Side-chain changes in an antibody Fv against a Chloroflexota UPF0102 protein

A surface that mixes carboxylates with nonpolar patches poses a chemical problem: a binder must cover the nonpolar groups without stripping water from charges that it cannot pair. The site on UPF0102 protein DIW44_01500 from Chloroflexota was of this kind, an acidic helix flanked by loops and strands. All structures and binding effects described here were computed, not measured.

Target sequence: MGKWGEDCAFTFLESKGFTMMARNVRTPAGEIDLIALDNGCAVFVEVKTRSHHQAGYPEEAVTEEKLEHMIDSAEHWLQDHTEYENNWRLDVVAVTGEINTQNPQIEWFENAA

Starting Fv: VH: EVQLVESGGGLVQPKGSLKLSCAASGFTFSITSMNWVRQAPGKGLEWVARIRRKKNSYVTYYADSVKDRFTISRDDSQSMLYLQMNNLKTEDTAMYYCVRVSFSYWGQGTSVTVSS VL: DIQMTQSPASLSASVGETVTITCRASGNIDNDLAWFQQKQGKSPQLLVYNANNLEDGVPSRFSGSGSGTQYSLKINSLQPEDFGSYYCQHRSGSSVTFGGGTKLEIK

In silico complex, binder last:
Amino acid sequence: MGKWGEDCAFTFLESKGFTMMARNVRTPAGEIDLIALDNGCAVFVEVKTRSHHQAGYPEEAVTEEKLEHMIDSAEHWLQDHTEYENNWRLDVVAVTGEINTQNPQIEWFENAA
Amino acid sequence: EVQLVESGGGLVQPKGSLKLSCAASGFTFSITSMNWVRQAPGKGLEWVARIRRKKNSYVTYYADSVKDRFTISRDDSQSMLYLQMNNLKTEDTAMYYCVRVSFSYWGQGTSVTVSS
Amino acid sequence: DIQMTQSPASLSASVGETVTITCRASGNIDNDLAWFQQKQGKSPQLLVYNANNLEDGVPSRFSGSGSGTQYSLKINSLQPEDFGSYYCQHRSGSSVTFGGGTKLEIK
Repeated sequence: MGKWGEDCAFTFLESKGFTMMARNVRTPAGEIDLIALDNGCAVFVEVKTRSHHQAGYPEEAVTEEKLEHMIDSAEHWLQDHTEYENNWRLDVVAVTGEINTQNPQIEWFENAA
Repeated sequence: EVQLVESGGGLVQPKGSLKLSCAASGFTFSITSMNWVRQAPGKGLEWVARIRRKKNSYVTYYADSVKDRFTISRDDSQSMLYLQMNNLKTEDTAMYYCVRVSFSYWGQGTSVTVSS
Repeated sequence: DIQMTQSPASLSASVGETVTITCRASGNIDNDLAWFQQKQGKSPQLLVYNANNLEDGVPSRFSGSGSGTQYSLKINSLQPEDFGSYYCQHRSGSSVTFGGGTKLEIK
């Protein structure tokens, strides 16, 4: 489920012209699902995966706690990539569908924090 | 090499004040949220305060035990973190550590003793 | 706030033994759990983050596990340099909570 959703988000962002830099980055401050470049802006992406078989959850809001952890993780990564220290953002990509479907529903939330 | 060097500790009487400093080097301080953590003699670790970076409006957080008495602040141009401690109590006696947001890097600590 | 209960408070073991230290959270923390080692007179050092990820440079005889509210740090083949205190930590966006600590003494 998670890998399929990340693959979908990866392909989606590539189709939007992003340069994909990294996936599944683990840091002591937290985990980063995807890191991409959009016209020189470093974009840290949280991928939310859900199935239409999951009751009552067409979307899951990114909590304040999760946003804080995403900020912490981005800060950690930027220590080794200081060229982006003043040009970066956090995005959320929600992927809805069953594993291996070819046309998942994708919602893209820019600047989620 | 990342370095965090605390200073300003010492002996102070109850109800007194003290300001701790932490000099940071070897990393981009201005984009890093920072913490203070303390450890009373022979006791465990206690988180004290956190300050976010300028992009997050320098938002601060405090442990209940120090709220309204301690103030965390930073000077990004000098790569300095501060802890202003007012109305000190004997239970504030501890080693105080400057710590990066990830908790991967800790200073060596500065000792504060609050005693009459 | 989430409370962290760590056990045991102290532990004695011989070189070569395997030891396990546990940490219980008062609510689900979704693997947002770290482990620290503190040798006497030194600053704490990060061993494990996100419940089961080893920090760079930490020997592979250390491992973290657990989920939900129950987490463990395991030290296989205990070495003389492993003695000291160990702390678990949960970090929220607004606060940080440490467990009470475990003092590990080598027989």

Numbering is sequential along each chain and follows no antibody scheme. Antibody residues are labelled heavy-chain or light-chain, and unlabelled residues are the target's.

The first trial changed light-chain Asn50 to Lys in CDR-L2, where the asparagine grazed Thr27 and Gly30. Predicted affinity was lower than for the starting design, and the change was dropped. The complex could not be modelled reliably, so no contacts were available to explain the loss.

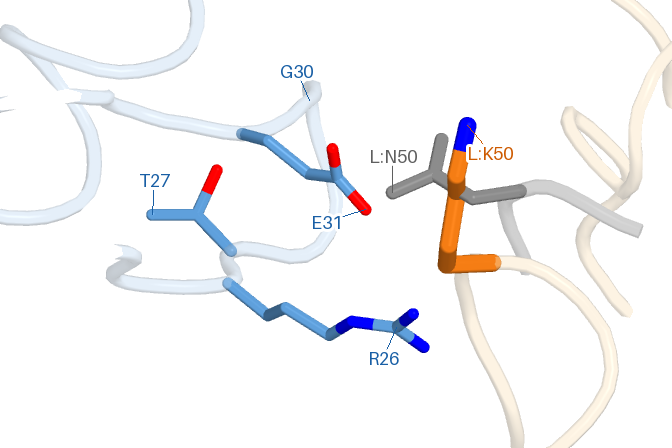
Light-chain Asn50 to Lys near Arg26, Thr27, Gly30 and Glu31, with the old side chain gray, the new one orange and target residues blue. Each close-up shows one of several predicted models, with close polar atoms joined by dashes; only those that persist from model to model count as bonds in the text.

The second trial combined heavy-chain Thr28 to Gln with light-chain Arg91 to Ser and Gly93 to Asn. The threonine's backbone hydrogen-bonded to Gln79. In CDR-L3, the arginine bonded to Ala29's backbone and, through its own backbone, to His69, while the glycine skirted Glu65 and Glu68. Predicted affinity fell sharply. No dependable binding geometry emerged, and the loss could not be assigned to any one change.

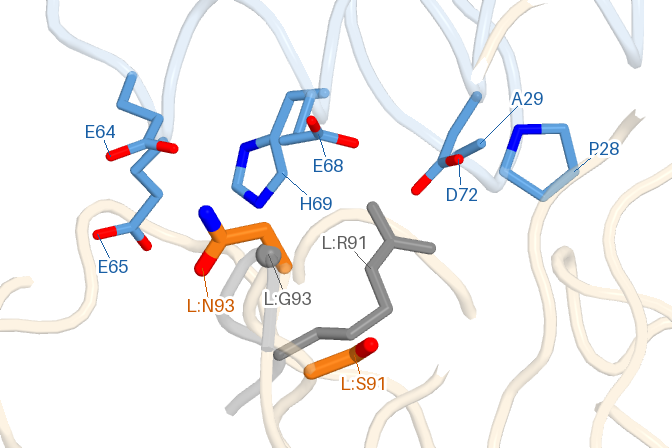
Light-chain Arg91 to Ser and Gly93 to Asn, with Ala29, Glu65, Glu68 and His69.

In the third trial, heavy-chain Asn56 to Trp enlarged a CDR-H2 residue that rested against Ile71. Predicted affinity was about the same, and the starting design stayed. The indole reached Ile71, Trp88 and Ala113, and heavy-chain Arg53 gained a hydrogen bond to Glu85's backbone, but the added contacts brought no evident benefit.

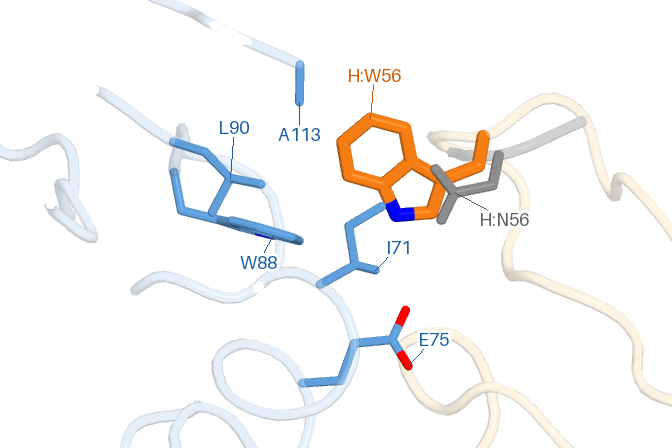
Heavy-chain Asn56 to Trp, with Ile71, Trp88, Leu90 and Ala113.

The fourth trial made heavy-chain Ser33 to Tyr, heavy-chain Arg53 to Tyr and light-chain Tyr49 to Asp. The serine hydrogen-bonded to Glu75, the arginine formed a salt bridge with Glu75 and touched Trp88, and the framework tyrosine covered Arg26, Thr27 and Pro28. The result was a far lower predicted affinity, with no trustworthy model of the complex. Crowding near Glu75 and uncovering Pro28 were both plausible causes.

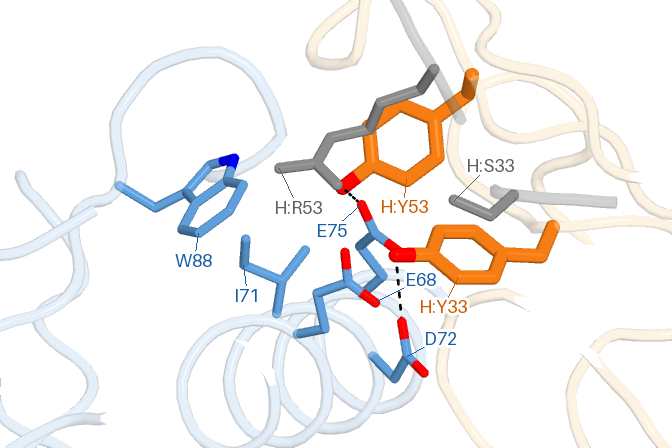
Heavy-chain Ser33 to Tyr and Arg53 to Tyr, with Ile71, Asp72, Glu75 and Trp88.

The fifth trial made only heavy-chain Arg53 to Thr, replacing the CDR-H2 residue that paired with Glu75 and leaned on Trp88. Predicted affinity was far higher, and this became the best design so far. Threonine only brushed Glu75, but neighbouring heavy-chain Arg52 gained a hydrogen bond to Glu68's backbone and contact with Ile71. The shorter residue may have let its neighbour settle against the helix, outweighing the lost salt bridge.

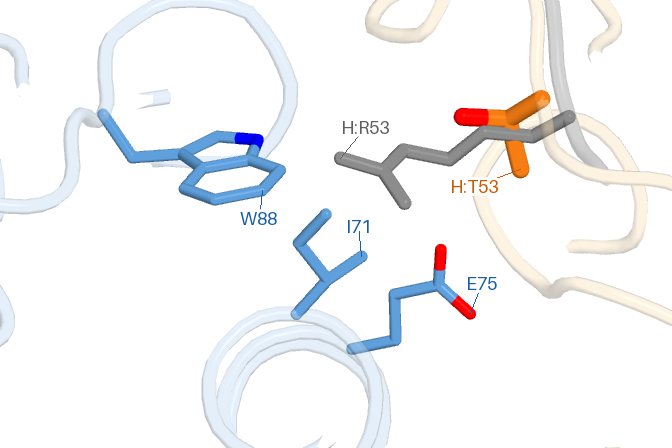
Heavy-chain Arg53 to Thr, with Ile71, Glu75 and Trp88.

Light-chain Asn52 to Asp, the sixth trial, altered a CDR-L2 position with no consistent target contact. It left predicted affinity essentially unchanged and was not kept. The aspartate just reached Arg26, to which light-chain Asn53 gained a hydrogen bond. So peripheral a charge pair was probably screened by water.

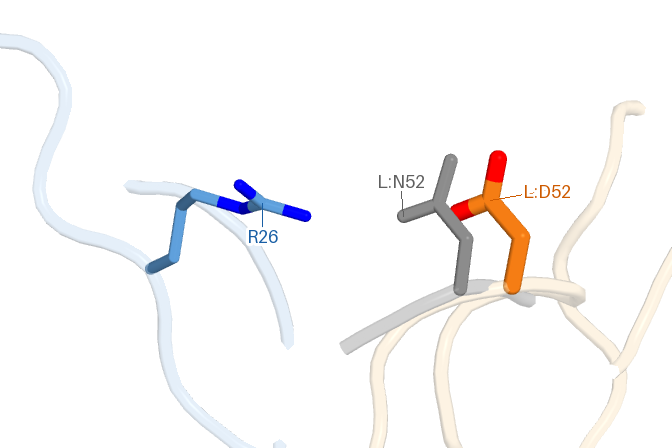
Light-chain Asn52 to Asp, with Arg26.

The seventh trial changed heavy-chain Ser102 to Phe in CDR-H3, where serine lay against Pro28 and Ala29. This lowered predicted affinity. The ring kept those contacts and added Asp72 and His76, and heavy-chain Arg52 gained a salt bridge to Glu75, but light-chain Leu46 lost Pro28. The bulky ring may have disturbed the fit of the target loop or shielded Asp72 from water.

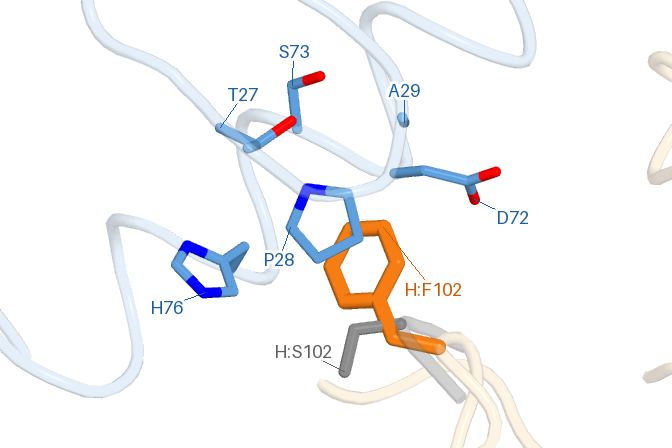
Heavy-chain Ser102 to Phe, with Pro28, Ala29, Asp72 and His76.

The eighth trial joined heavy-chain Ser102 to Pro with light-chain Tyr49 to Gly and Arg91 to Ile. All three original residues touched the stretch from Thr27 to Ala29, and the arginine also bonded to His69 and formed a salt bridge with Asp72. Predicted affinity came out lower. Proline kept the serine's contacts and added His76, glycine scarcely reached Pro28, and isoleucine held only His69. Losing the aromatic cover and the arginine's polar bonds probably cost more than was gained, even with heavy-chain Arg52 pairing with Glu75.

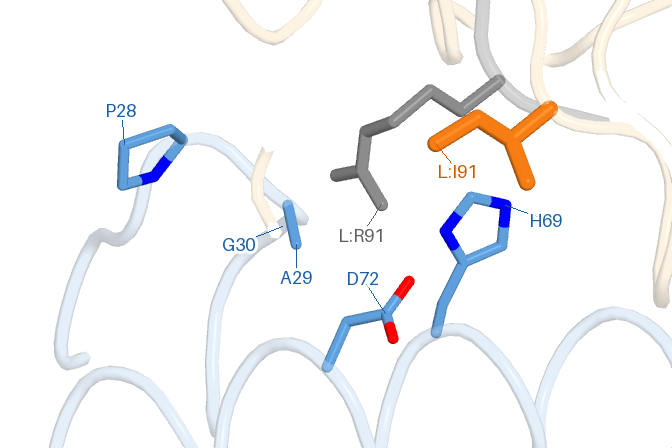
Light-chain Arg91 to Ile, with Ala29, His69 and Asp72.

The ninth trial comprised heavy-chain Thr28 to Ala, heavy-chain Ser33 to Phe and light-chain Asn53 to Arg. The old residues respectively bonded to Gln79, bonded to Glu75 and grazed Arg26. Predicted affinity was much lower, and the antibody's placement was uncertain. Phenylalanine could not supply the serine's side-chain hydrogen bond, a possible cause that this combination did not isolate.

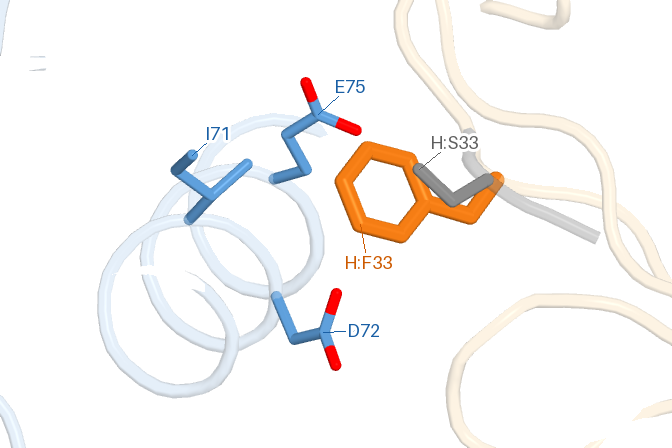
Heavy-chain Ser33 to Phe, with Ile71, Asp72 and Glu75.

In the tenth trial, heavy-chain Thr28 to Ile and Ile31 to Pro accompanied light-chain Tyr49 to Leu. The threonine's backbone bonded to Gln79, the isoleucine met Leu78 and Glu85, and the tyrosine covered Thr27 and Pro28. A large drop in predicted affinity followed, without a reliable bound structure. Proline might have distorted CDR-H1, and leucine might have covered Pro28 less well than a flat ring.

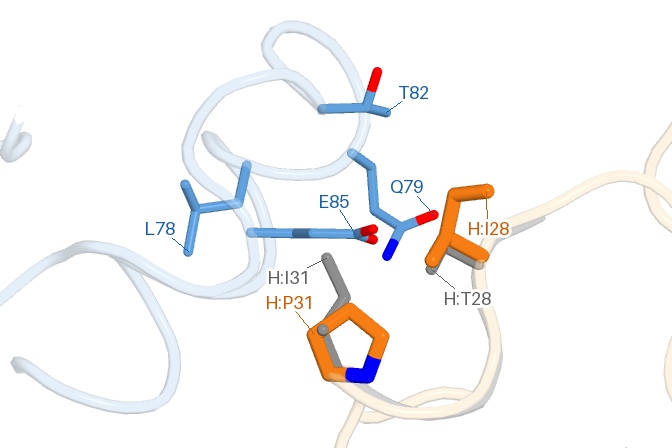
Heavy-chain Ile31 to Pro and Thr28 to Ile, with Leu78, Gln79, Thr82 and Glu85.

The eleventh trial repeated heavy-chain Asn56 to Trp, now alongside heavy-chain Thr53. The asparagine still rested on Ile71. Predicted affinity rose, and the change was carried forward. Tryptophan touched Ile71, Trp88 and Ala113 just as in the third trial, so its contact partners did not explain the difference. Perhaps the indole could exploit this nonpolar patch only once the long arginine no longer competed for space beside Trp88.

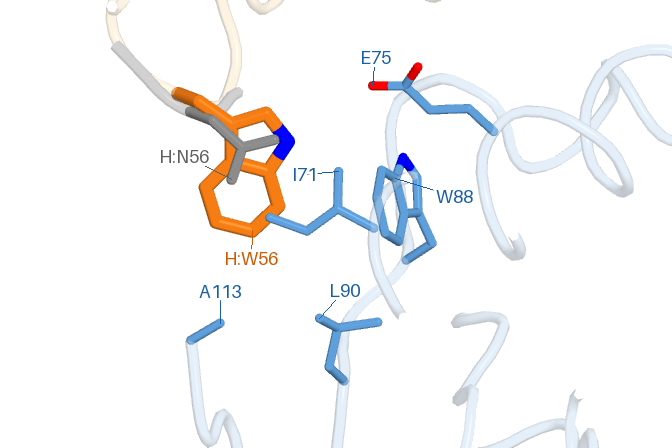
Heavy-chain Asn56 to Trp, with Ile71, Glu75, Trp88, Leu90 and Ala113.

The twelfth trial made heavy-chain Trp56 to Leu, heavy-chain Arg100 to Ser and light-chain Asp32 to Gln. The tryptophan spanned the nonpolar patch, the arginine lightly touched Gln79, and the aspartate hydrogen-bonded to His69. Together they gave a lower predicted affinity. Glutamine preserved the His69 bond, serine made no lasting contact, and leucine reached only Ile71. Reduced coverage of the patch was a likely contributor.

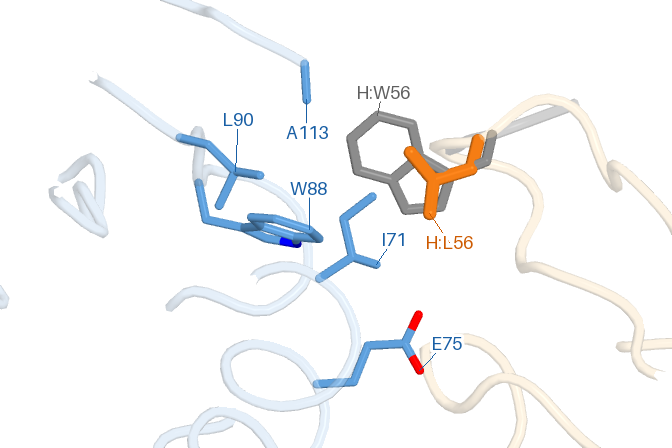
Heavy-chain Trp56 to Leu, with Ile71, Trp88, Leu90 and Ala113.

Light-chain Asn53 to Ser, the thirteenth trial, shortened a CDR-L2 residue that by then hydrogen-bonded to Arg26. Predicted affinity held roughly level, and asparagine was retained. Serine made only glancing contact with Arg26, while heavy-chain Trp56 gained Leu90. The hydrogen bond at this edge of the site appeared to be worth little.

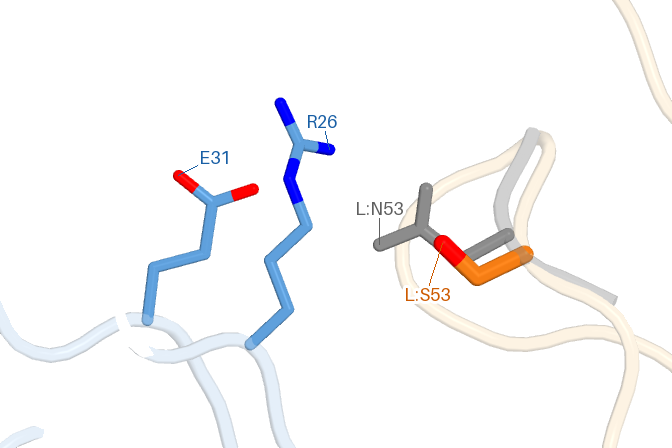
Light-chain Asn53 to Ser, with Arg26 and Glu31.

The fourteenth trial combined heavy-chain Val101 to Lys with light-chain Asp32 to Gly and Asn50 to Ser. The valine sat against Asp72, the aspartate bonded to His69, and the asparagine skimmed Thr27, Gly30 and Glu31. Predicted affinity dropped steeply, and no convincing complex was obtained. Lysine may have lacked room despite the nearby carboxylate, and glycine had no side chain to offer His69.

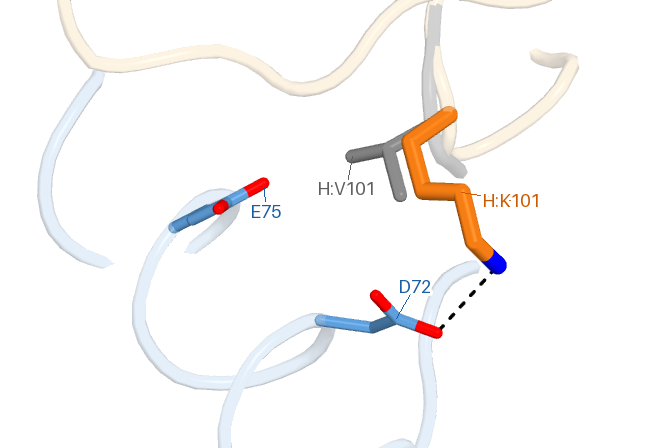
Heavy-chain Val101 to Lys, with Asp72 and Glu75.

The fifteenth trial made three heavy-chain changes: Thr32 to Ser, Ser102 to Gly and Ser104 to Val. The CDR-H1 threonine hydrogen-bonded to Gln79, while the CDR-H3 serines respectively touched Ala29 and grazed Pro28. Predicted affinity was higher, and all three were kept. Valine pressed against Pro28, whereas the new serine and glycine made only faint contacts. Heavy-chain Trp56 gained Leu90, and light-chain Arg91 exchanged its Ala29 contacts and Asp72 salt bridge for a hydrogen bond to Pro28's backbone. Glycine may have made room for the target loop to meet the valine, although no change was tested alone.

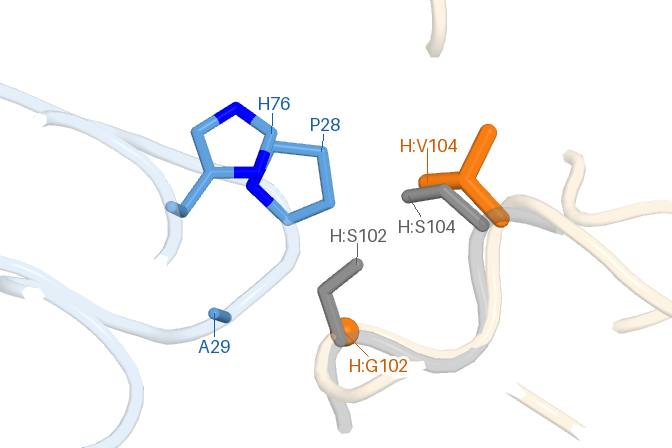
Heavy-chain Ser102 to Gly and Ser104 to Val, with Pro28, Ala29 and His76.

The sixteenth trial made heavy-chain Ile31 to Ala, heavy-chain Ser33 to Asn and light-chain Tyr49 to Phe. The isoleucine contacted Leu78, Gln79 and Glu85, the serine bonded to Glu75, and the tyrosine covered Arg26 through Pro28. Predicted affinity was far lower. Phenylalanine kept the tyrosine's contacts, asparagine bonded to both Asp72 and Glu75, and further hydrogen bonds appeared elsewhere. However, alanine hardly reached the target, heavy-chain Phe27 lost Gln79, and light-chain Asp32 lost its bond to His69. The new polar contacts apparently could not offset the looser fit.

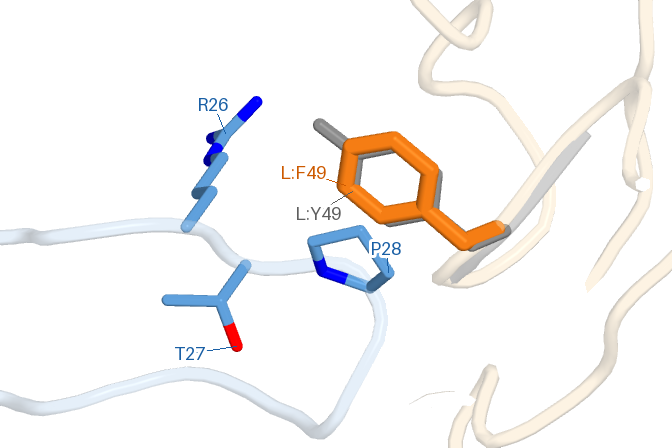
Light-chain Tyr49 to Phe, with Arg26, Thr27 and Pro28.

The best design overall came from the fifteenth trial and carried heavy-chain Thr32 to Ser, Arg53 to Thr, Asn56 to Trp, Ser102 to Gly and Ser104 to Val, with the light chain unchanged. Its predicted affinity was far higher than that of the start, and its interface was modelled with confidence.

Final Fv: VH: EVQLVESGGGLVQPKGSLKLSCAASGFTFSISSMNWVRQAPGKGLEWVARIRTKKWSYVTYYADSVKDRFTISRDDSQSMLYLQMNNLKTEDTAMYYCVRVGFVYWGQGTSVTVSS VL: DIQMTQSPASLSASVGETVTITCRASGNIDNDLAWFQQKQGKSPQLLVYNANNLEDGVPSRFSGSGSGTQYSLKINSLQPEDFGSYYCQHRSGSSVTFGGGTKLEIK

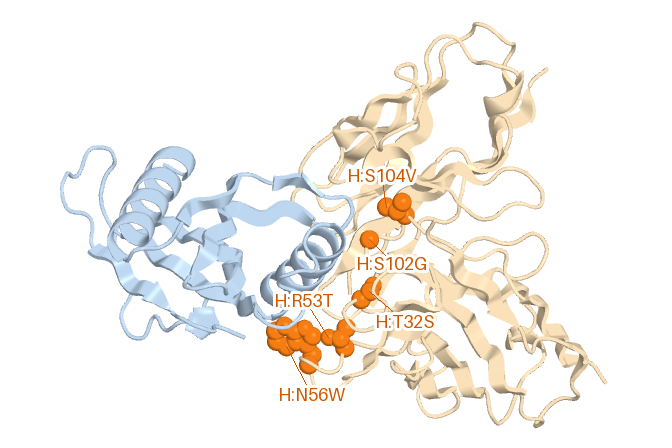
The whole final complex, with the target pale blue, the antibody pale orange and side chains that differ from the start as orange spheres.

Along the acidic helix, the predictions favored retaining heavy-chain Ser33 at Glu75, heavy-chain Arg52 at Glu68 and Asp72, heavy-chain Val101 against Asp72, and light-chain Asp32 at His69, with nonpolar heavy-chain Phe27 and Ile31 around Gln79. They favored tryptophan at heavy-chain position 56 over Ile71 and Trp88 when a small threonine occupied heavy-chain position 53. Around Pro28, the preferred set was tiny heavy-chain Gly102, nonpolar heavy-chain Val104 and light-chain Leu46, aromatic light-chain Tyr49, and hydrogen-bonding light-chain Arg91. They disfavored phenylalanine at heavy-chain position 102 and lysine at light-chain position 50. Every variant that replaced heavy-chain Thr28, Ile31 or Ser33, or light-chain Tyr49 or Arg91, also had lower predicted affinity, though always in combination with other changes. Overall, the predictions favored side chains sized to the available space, and an extra hydrogen bond or salt bridge was no assurance of a gain.